Biochemist: This site on a bacterial DUF4143 domain-containing protein mixes greasy side chains with acids and lysines. How does a nanobody cover the former without stranding the charges?

The target: MISRYGKTNEKILSPKKVYVADLGIKNLFTGFRDKGSSFENYVYTKIKNKDPHYIYENGIEIDFITSDKTIIEVKYNSDFNAKQKALFESFSENEKIIIKNIHDIEMLNN

The starting nanobody: QVQLVESGGSLVQPGGSLRLSCAASGRPLSNYTVGWFRQAPGKEREFVAAIVVISGVTNYADSAKGRFTLSRDNTKNTVYLQMNSLKPDDTAVYYCAAIGYNALYRKESSYAYWGQGTQVTVSS

The two are predicted to dock like this:
């Protein structure tokens, strides 16, 4: 479960996002109906020890920001729309990662 | 694996414009993030801008915002840095760098492949 990125009140008062702690990697890529949501959850399992939060501004969500202030967006078979791209780009001082496929997961071990 | 060659650096007057090119060989840049860095004499190399080539998502250092623009030409396997309103403080060797991930890294240590650099001098 992760909270919204922000001050203590924003963390407490905003909705929590729920992720499954353990997914079979084979099930992510062979058996799940919503592969985008399952792939996002797989990324969560790789970063859950880095105190992840979600970013939410004006109806626009970015998947994760970790304790070292790295921003991570999962884009399985999808692209940024203009509003999400603008929000993502507005964090100019952060390291930012776009996970589009299993190869990109390697970035999370660094 | 991928080799990078910068070009386009020259001497220009303040307020002038230059377009730098980062031409790649060996691998398509569409699988890479390309970053631009610069190093002025006696200073550390600093981040200028980066683009995730496949998606076009960019990040600009504050010193570059509004003046510099990244673009790409996949048919020429090249990324461009258009630099406008140049100032003496922009004088530096400019380097392009690449990493085979979709990441807008600001740290030079995150980039695996580097060009040799191109000199930009802004002087009256």
């Amino acid at each position: 479960m992760i909270s919204r990125y922000g001050k203590t009140n924003e963390k407490i008062l905003s909705p929590k996002k729920v992720y499954v702690a353990d997914l079979g990697i084979k099930n992510l890529f062979t058996g799940f109906r919503d592969k985008g949501s399952s792939f996002e959850n797989y990324v969560y399992t790789k970063i859950k020890n880095k105190d992840p939060h979600y970013i939410y501004e004006n109806g626009i969500e970015i998947d994760f920001i970790t304790s070292d202030k790295t921003i991570i967006e999962v884009k399985y078979n999808s692209d940024f729309n203009a509003k999400q791209k603008a929000l993502f780009e507005s964090f100019s001082e952060n390291e930012k990662i776009i996970i589009k496929n299993i190869h990109d997961i390697e970035m999370l071990n660094n | 694996q991928v080799q990078l060659v910068e070009s386009g650096g020259s001497l220009v007057q303040p307020g002038g414009s230059l377009r730098l090119s980062c031409a790649a060989s060996g691998r398509p840049l569409s699988n890479y993030t390309v970053g631009w860095f610069r190093q002025a004499p006696g200073k550390e190399r600093e981040f200028v801008a980066a683009i995730v080539v496949i998606s076009g998502v960019t990040n600009y250092a504050d010193s570059a915002k509004g003046r510099f623009t990244l673009s790409r030409d996949n048919t020429k396997n090249t990324v461009y840095l258009q630099m406008n309103s140049l100032k003496p403080d922009d004088t530096a060797v400019y380097y392009c760098a690449a990493i085979g991930y979709n990441a807008l890294y600001r740290k030079e240590s995150s980039y695996a492949y580097w060009g040799q650099g191109t000199q930009v001098t802004v002087s009256s």

Structural biologist: Its CDR3 pairs backbone to backbone with the target strand K96 to I98, while CDR2 lies against the helix bearing K85, F88 and E89. Numbering is sequential, without an antibody scheme, and substitutions are always in the nanobody. Every structure and binding outcome here is computed, not measured.

Biochemist: With the start as the reference, what about L to P at position 104 and Y to M at 105, in CDR3?

Structural biologist: L104 pairs with target K96; Y105 grazes target E95, I97 and M107. The mutant is predicted to be very harmful, with no reliable pose. Proline lacks an amide hydrogen and may disrupt strand pairing.

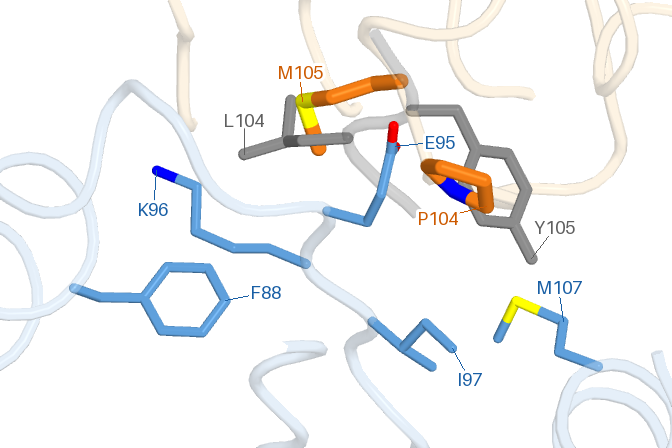
L to P at 104 and Y to M at 105, overlaid on the earlier pose near target K96 and I97, with old side chains gray, new orange and target blue. These views use one predicted model apiece and draw its polar contacts as dashes; a bond that most other predictions lack is treated as absent in the text.

Biochemist: Y to F at 101, with Y to G at 105?

Structural biologist: Y101 rests on target H103, E106 and M107, hydrogen-bonding to E106; Y105 touches lightly. Predicted binding falls sharply. Without a trustworthy pose, the cause is unclear.

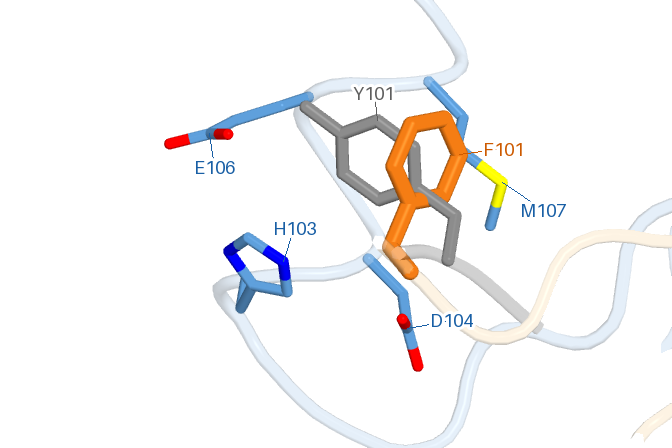
Y to F at 101, overlaid on the earlier pose near target H103 and E106.

Biochemist: S to R at 55, in CDR2, with Y to E at 105?

Structural biologist: S55 brushes target I98, and Y105 skims target I97. This comes out behind in the prediction. The nanobody docks differently, R55 pairing with target E95 and E105 with target K100, so the new charges may favor another arrangement.

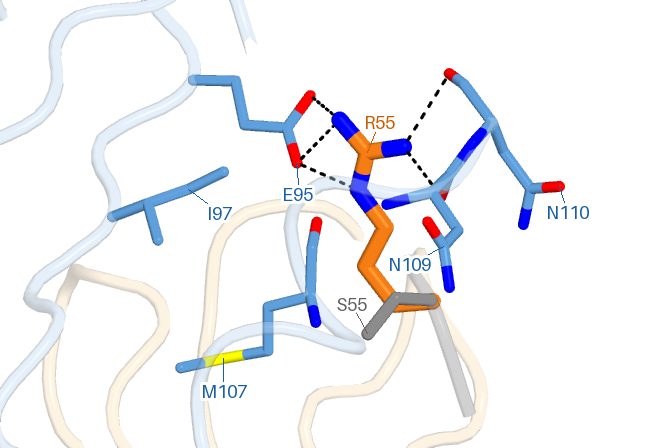
S to R at 55 near target E95 and M107, with the old binder overlaid on the new pose.

Biochemist: Y to F at 105, with S to R at 110?

Structural biologist: Y105 makes only glancing contact, S110 nothing steady. The modelled interface improves, making this the reference. F105 settles against target E95, I97 and M107, and R110 forms a salt bridge with E95. Greasy burial and charge pairing could both contribute.

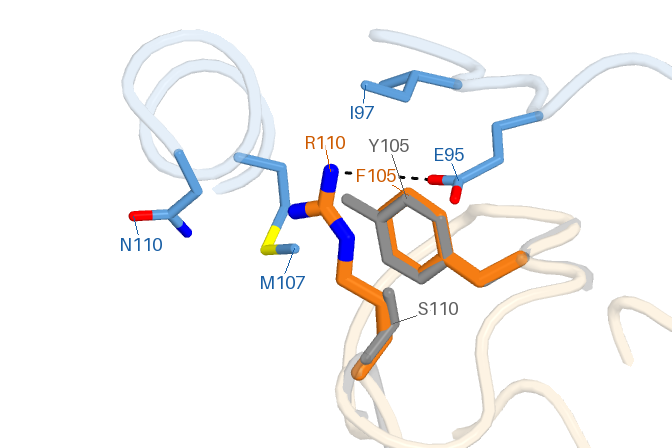
Y to F at 105 and S to R at 110, near target E95, I97 and M107.

Biochemist: V to L at 57, with Y to I at 101?

Structural biologist: V57 nestles among target F80, K85, F88 and E89; Y101 lies on target H103 and M107. The mutant is a poorer predicted binder. L57 adds target I98, but I101 loses H103, perhaps the costlier change.

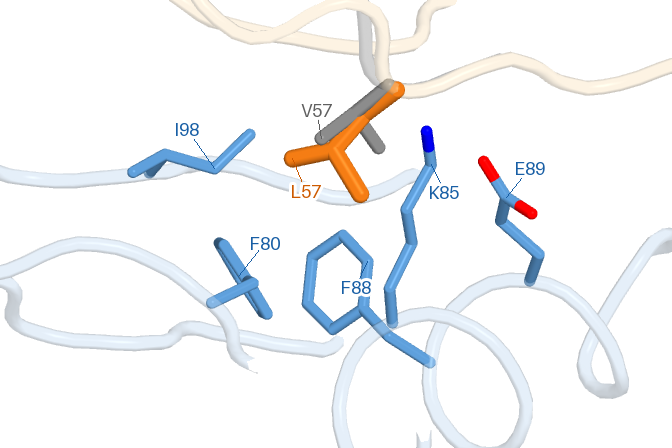
V to L at 57, near target F80, F88 and I98.

Biochemist: T to A at 58, Y to V at 101 and F to S at 105?

Structural biologist: T58 hydrogen-bonds to target E89, Y101 covers target H103 and M107, and F105 covers target I97 and M107. These are predicted to diminish binding. A58 keeps only its backbone bond, V101 only M107, and S105 trades packing for a hydrogen bond to target E95, which R110 releases. Any of these losses could matter.

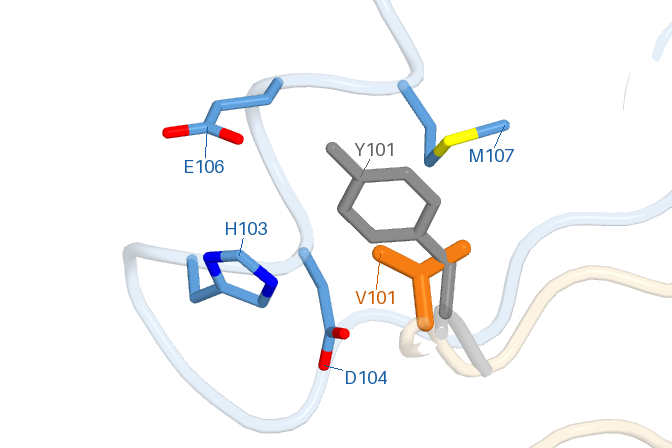
Y to V at 101, near target H103 and M107.

Biochemist: S to D at 55, with N to M at 102?

Structural biologist: S55 just reaches target K85. N102 pairs with target I98 and hydrogen-bonds to target D104. The modelled interface deteriorates badly. D55 finds no firm partner, M102 retains only the backbone pairing, and R110 loses its bridge. Methionine's inability to replace the D104 bond may contribute.

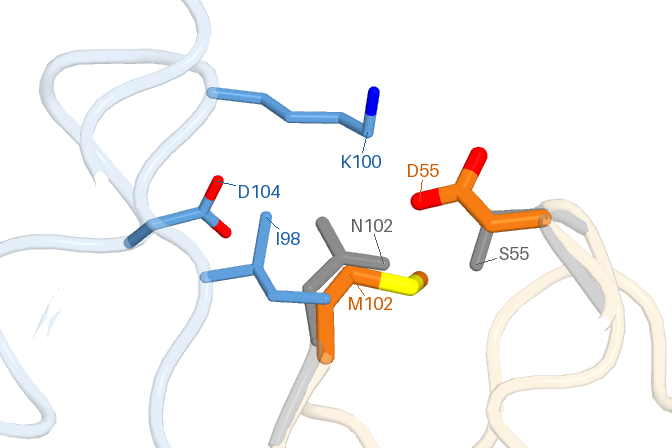
N to M at 102 and S to D at 55, near target I98, K100 and D104.

Biochemist: I to N at 99, F to Y at 105 and K to R at 107?

Structural biologist: I99 grazes target M107, F105 covers target E95, I97 and M107, and K107 leans on E95. The combination is predicted to be harmful. R107 bridges to E95, but R110 lets go, N99 holds nothing and Y105 leaves I97 and M107. That greasy patch may disfavor the hydroxyl.

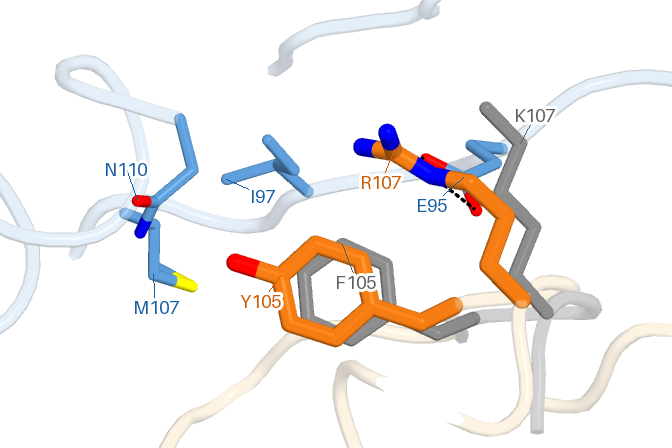
F to Y at 105 and K to R at 107, near target E95, I97 and M107.

Biochemist: A to M at 103, with R to S at 110?

Structural biologist: A103 sits on target I97, and R110 pairs with target E95. This falls far behind in the prediction, with no dependable pose. Since serine at 110 allowed one originally, I suspect crowding by methionine.

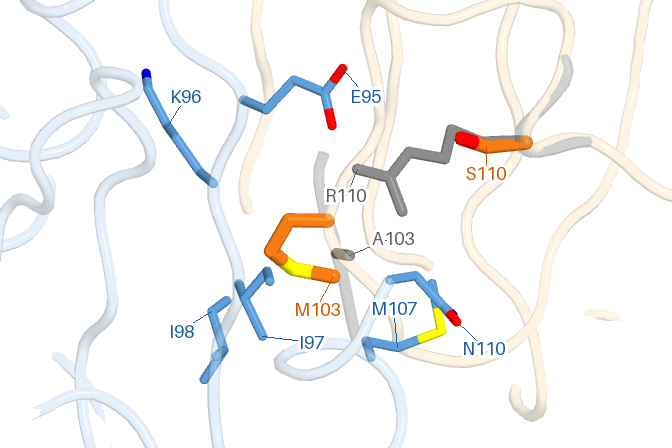
A to M at 103 and R to S at 110, overlaid on the earlier pose near target E95 and I97.

Biochemist: Y to D at 101, with N to R at 102?

Structural biologist: Y101 contacts target H103 and M107; N102 contacts target I98 and D104. The result is a much poorer predicted binder. R102 bridges to D104, but D101 loses H103 and R110 loses target E95. Aspartate may also sit badly near the target's acids.

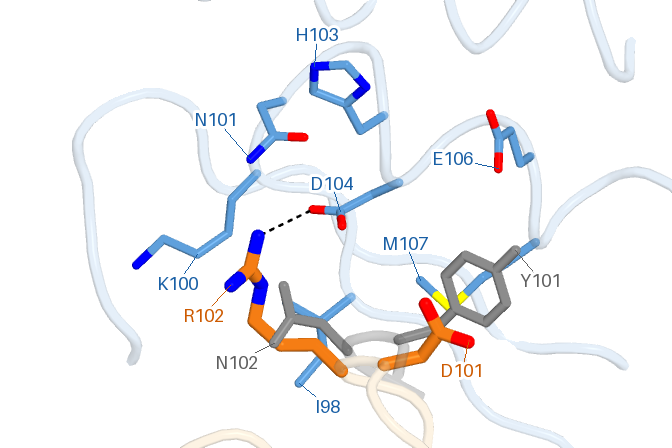
Y to D at 101 and N to R at 102, near target H103, D104 and E106.

Biochemist: S to D at 55, with Y to G at 101?

Structural biologist: S55 skims target K85, while Y101 lies on target H103 and M107. The pair is predicted to boost binding and becomes the reference. D55 bridges to target K100, despite nearby target D79. G101 hardly touches anything and R110 loses its bridge, but nanobody N102 gains K100 and A103 gains M107. Glycine may let the loop settle; D55 did not make that bridge alongside M102.

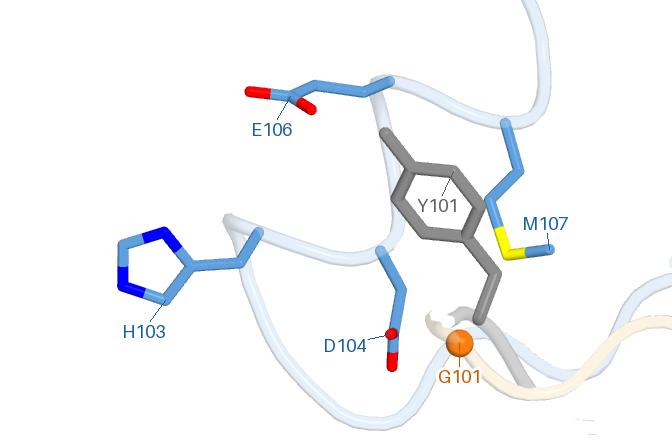
Y to G at 101, near target H103 and M107.

Biochemist: I to L at 54, with G to S at 101?

Structural biologist: I54 brushes target K100, and G101 brushes target D104 and M107. These are predicted to diminish binding greatly. L54 stays peripheral and S101 rests on M107, while nanobody N102, A103 and F105 each lose a contact. Even a small side chain may unsettle this loop.

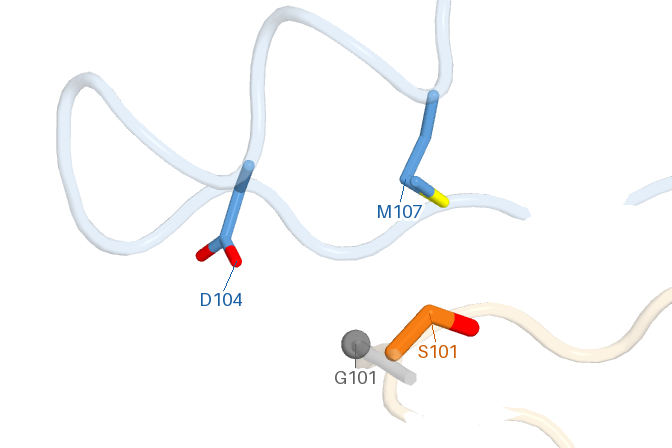
G to S at 101, near target D104 and M107.

Biochemist: D to Q at 55, with T to R at 58?

Structural biologist: D55 pairs with target K100, and T58 bonds to target E89. The modelled interface deteriorates markedly. Q55 hydrogen-bonds to target D79 but forfeits the salt bridge; R58 keeps only the backbone bond and approaches target K85. Both changes look electrostatically costly.

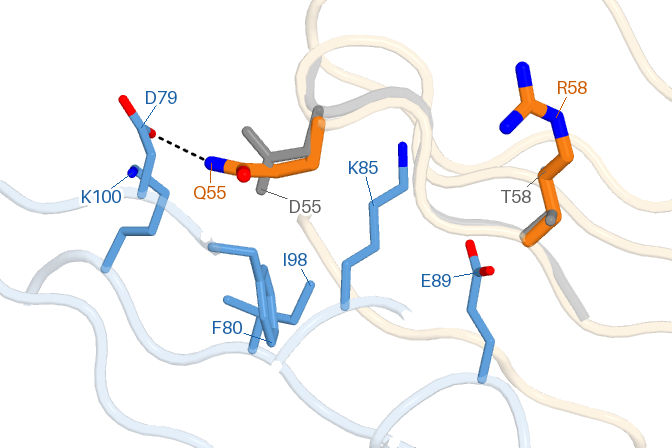
D to Q at 55 and T to R at 58, near target K85, E89 and K100.

Biochemist: G to V at 56, N to Y at 102 and K to R at 107?

Structural biologist: G56 grazes target K85 and E89, N102 contacts target I98, K100 and D104, and K107 contacts target E95. The mutant comes out ahead in the prediction and becomes the reference. V56's backbone bonds to K85, Y102 spans all three of asparagine's partners, and R107 and R110 both bridge to E95. Broader packing and charge pairing probably share the credit.

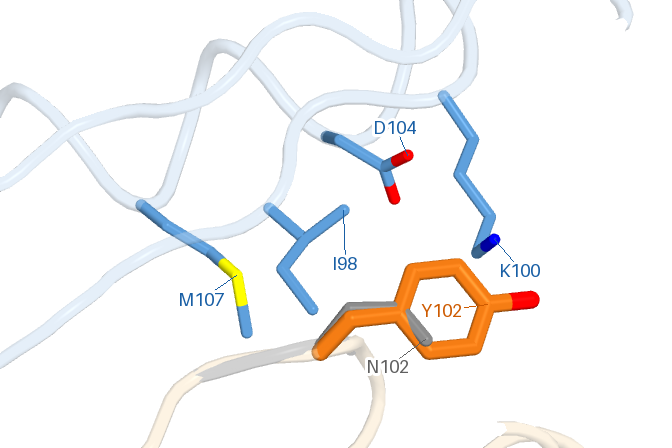
N to Y at 102, near target I98, K100 and D104.

Biochemist: V to T at 52, D to N at 55 and Y to R at 102?

Structural biologist: V52 rests on target I98, D55 pairs with target K100, and Y102 covers both plus target D104. This is a poorer predicted binder. T52 loosens from I98 and N55 loses the salt bridge; R102's new bridge to D104 apparently cannot compensate.

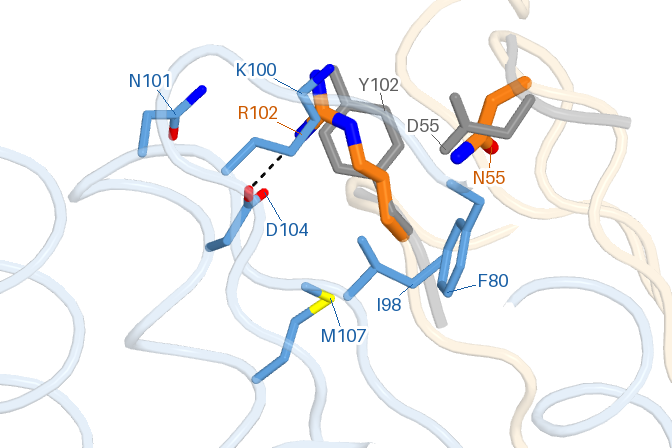
Y to R at 102 and D to N at 55, near target K100 and D104.

Biochemist: D to K at 55, N to G at 59 and Y to W at 102?

Structural biologist: D55 holds target K100, N59 bonds to target S92's backbone, and Y102 spans target I98, K100 and D104. The set is predicted to be very harmful. K55 switches to target D79, G59 loses contact, W102 misses D104 and R110 releases target E95. The losses probably add up.

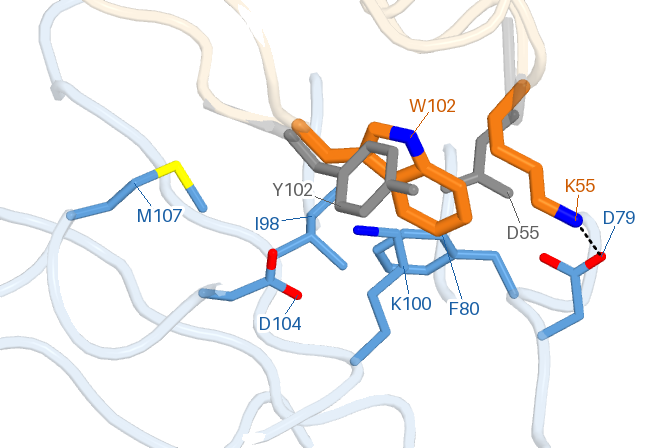
Y to W at 102 and D to K at 55, near target D79, K100 and D104.

Biochemist: Which design is best overall?

Structural biologist: The reference carrying D55, V56, G101, Y102, F105, R107 and R110. It is a far better predicted binder than the start, with a confidently modelled interface.

Its sequence: QVQLVESGGSLVQPGGSLRLSCAASGRPLSNYTVGWFRQAPGKEREFVAAIVVIDVVTNYADSAKGRFTLSRDNTKNTVYLQMNSLKPDDTAVYYCAAIGGYALFRRESRYAYWGQGTQVTVSS

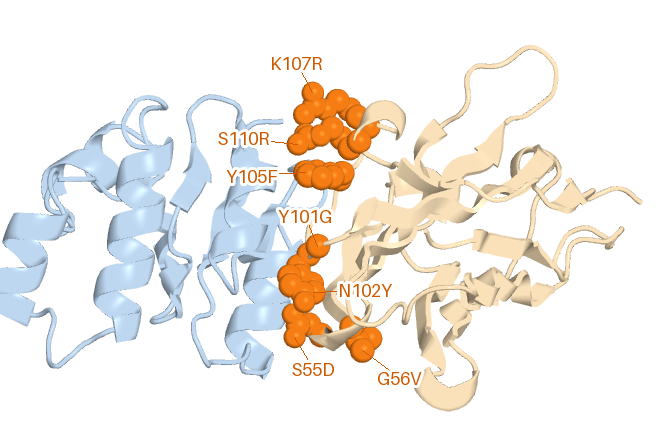
The final complex, with target pale blue, binder pale orange and side chains differing from the start as orange spheres.

Biochemist: So what does this target want?

Structural biologist: The predictions favor backbone pairing from nanobody positions 102 and 104 to target I98 and K96, with glycine at 101, tyrosine at 102, and small A103 and hydroxyl-free F105 over target I97 and M107. Arginines at 106, 107 and 110 meet target E93 and E95. In CDR2, they favor valines at 52 and 57 on the greasy surface, aspartate at 55 for target K100, and T58 and N59 bonding to target E89 and S92. They disfavor proline in the paired strand, bulk at 103, polarity at 105 and positive charge at 55 or 58, though these substitutions always came with others, so each preference remains an inference.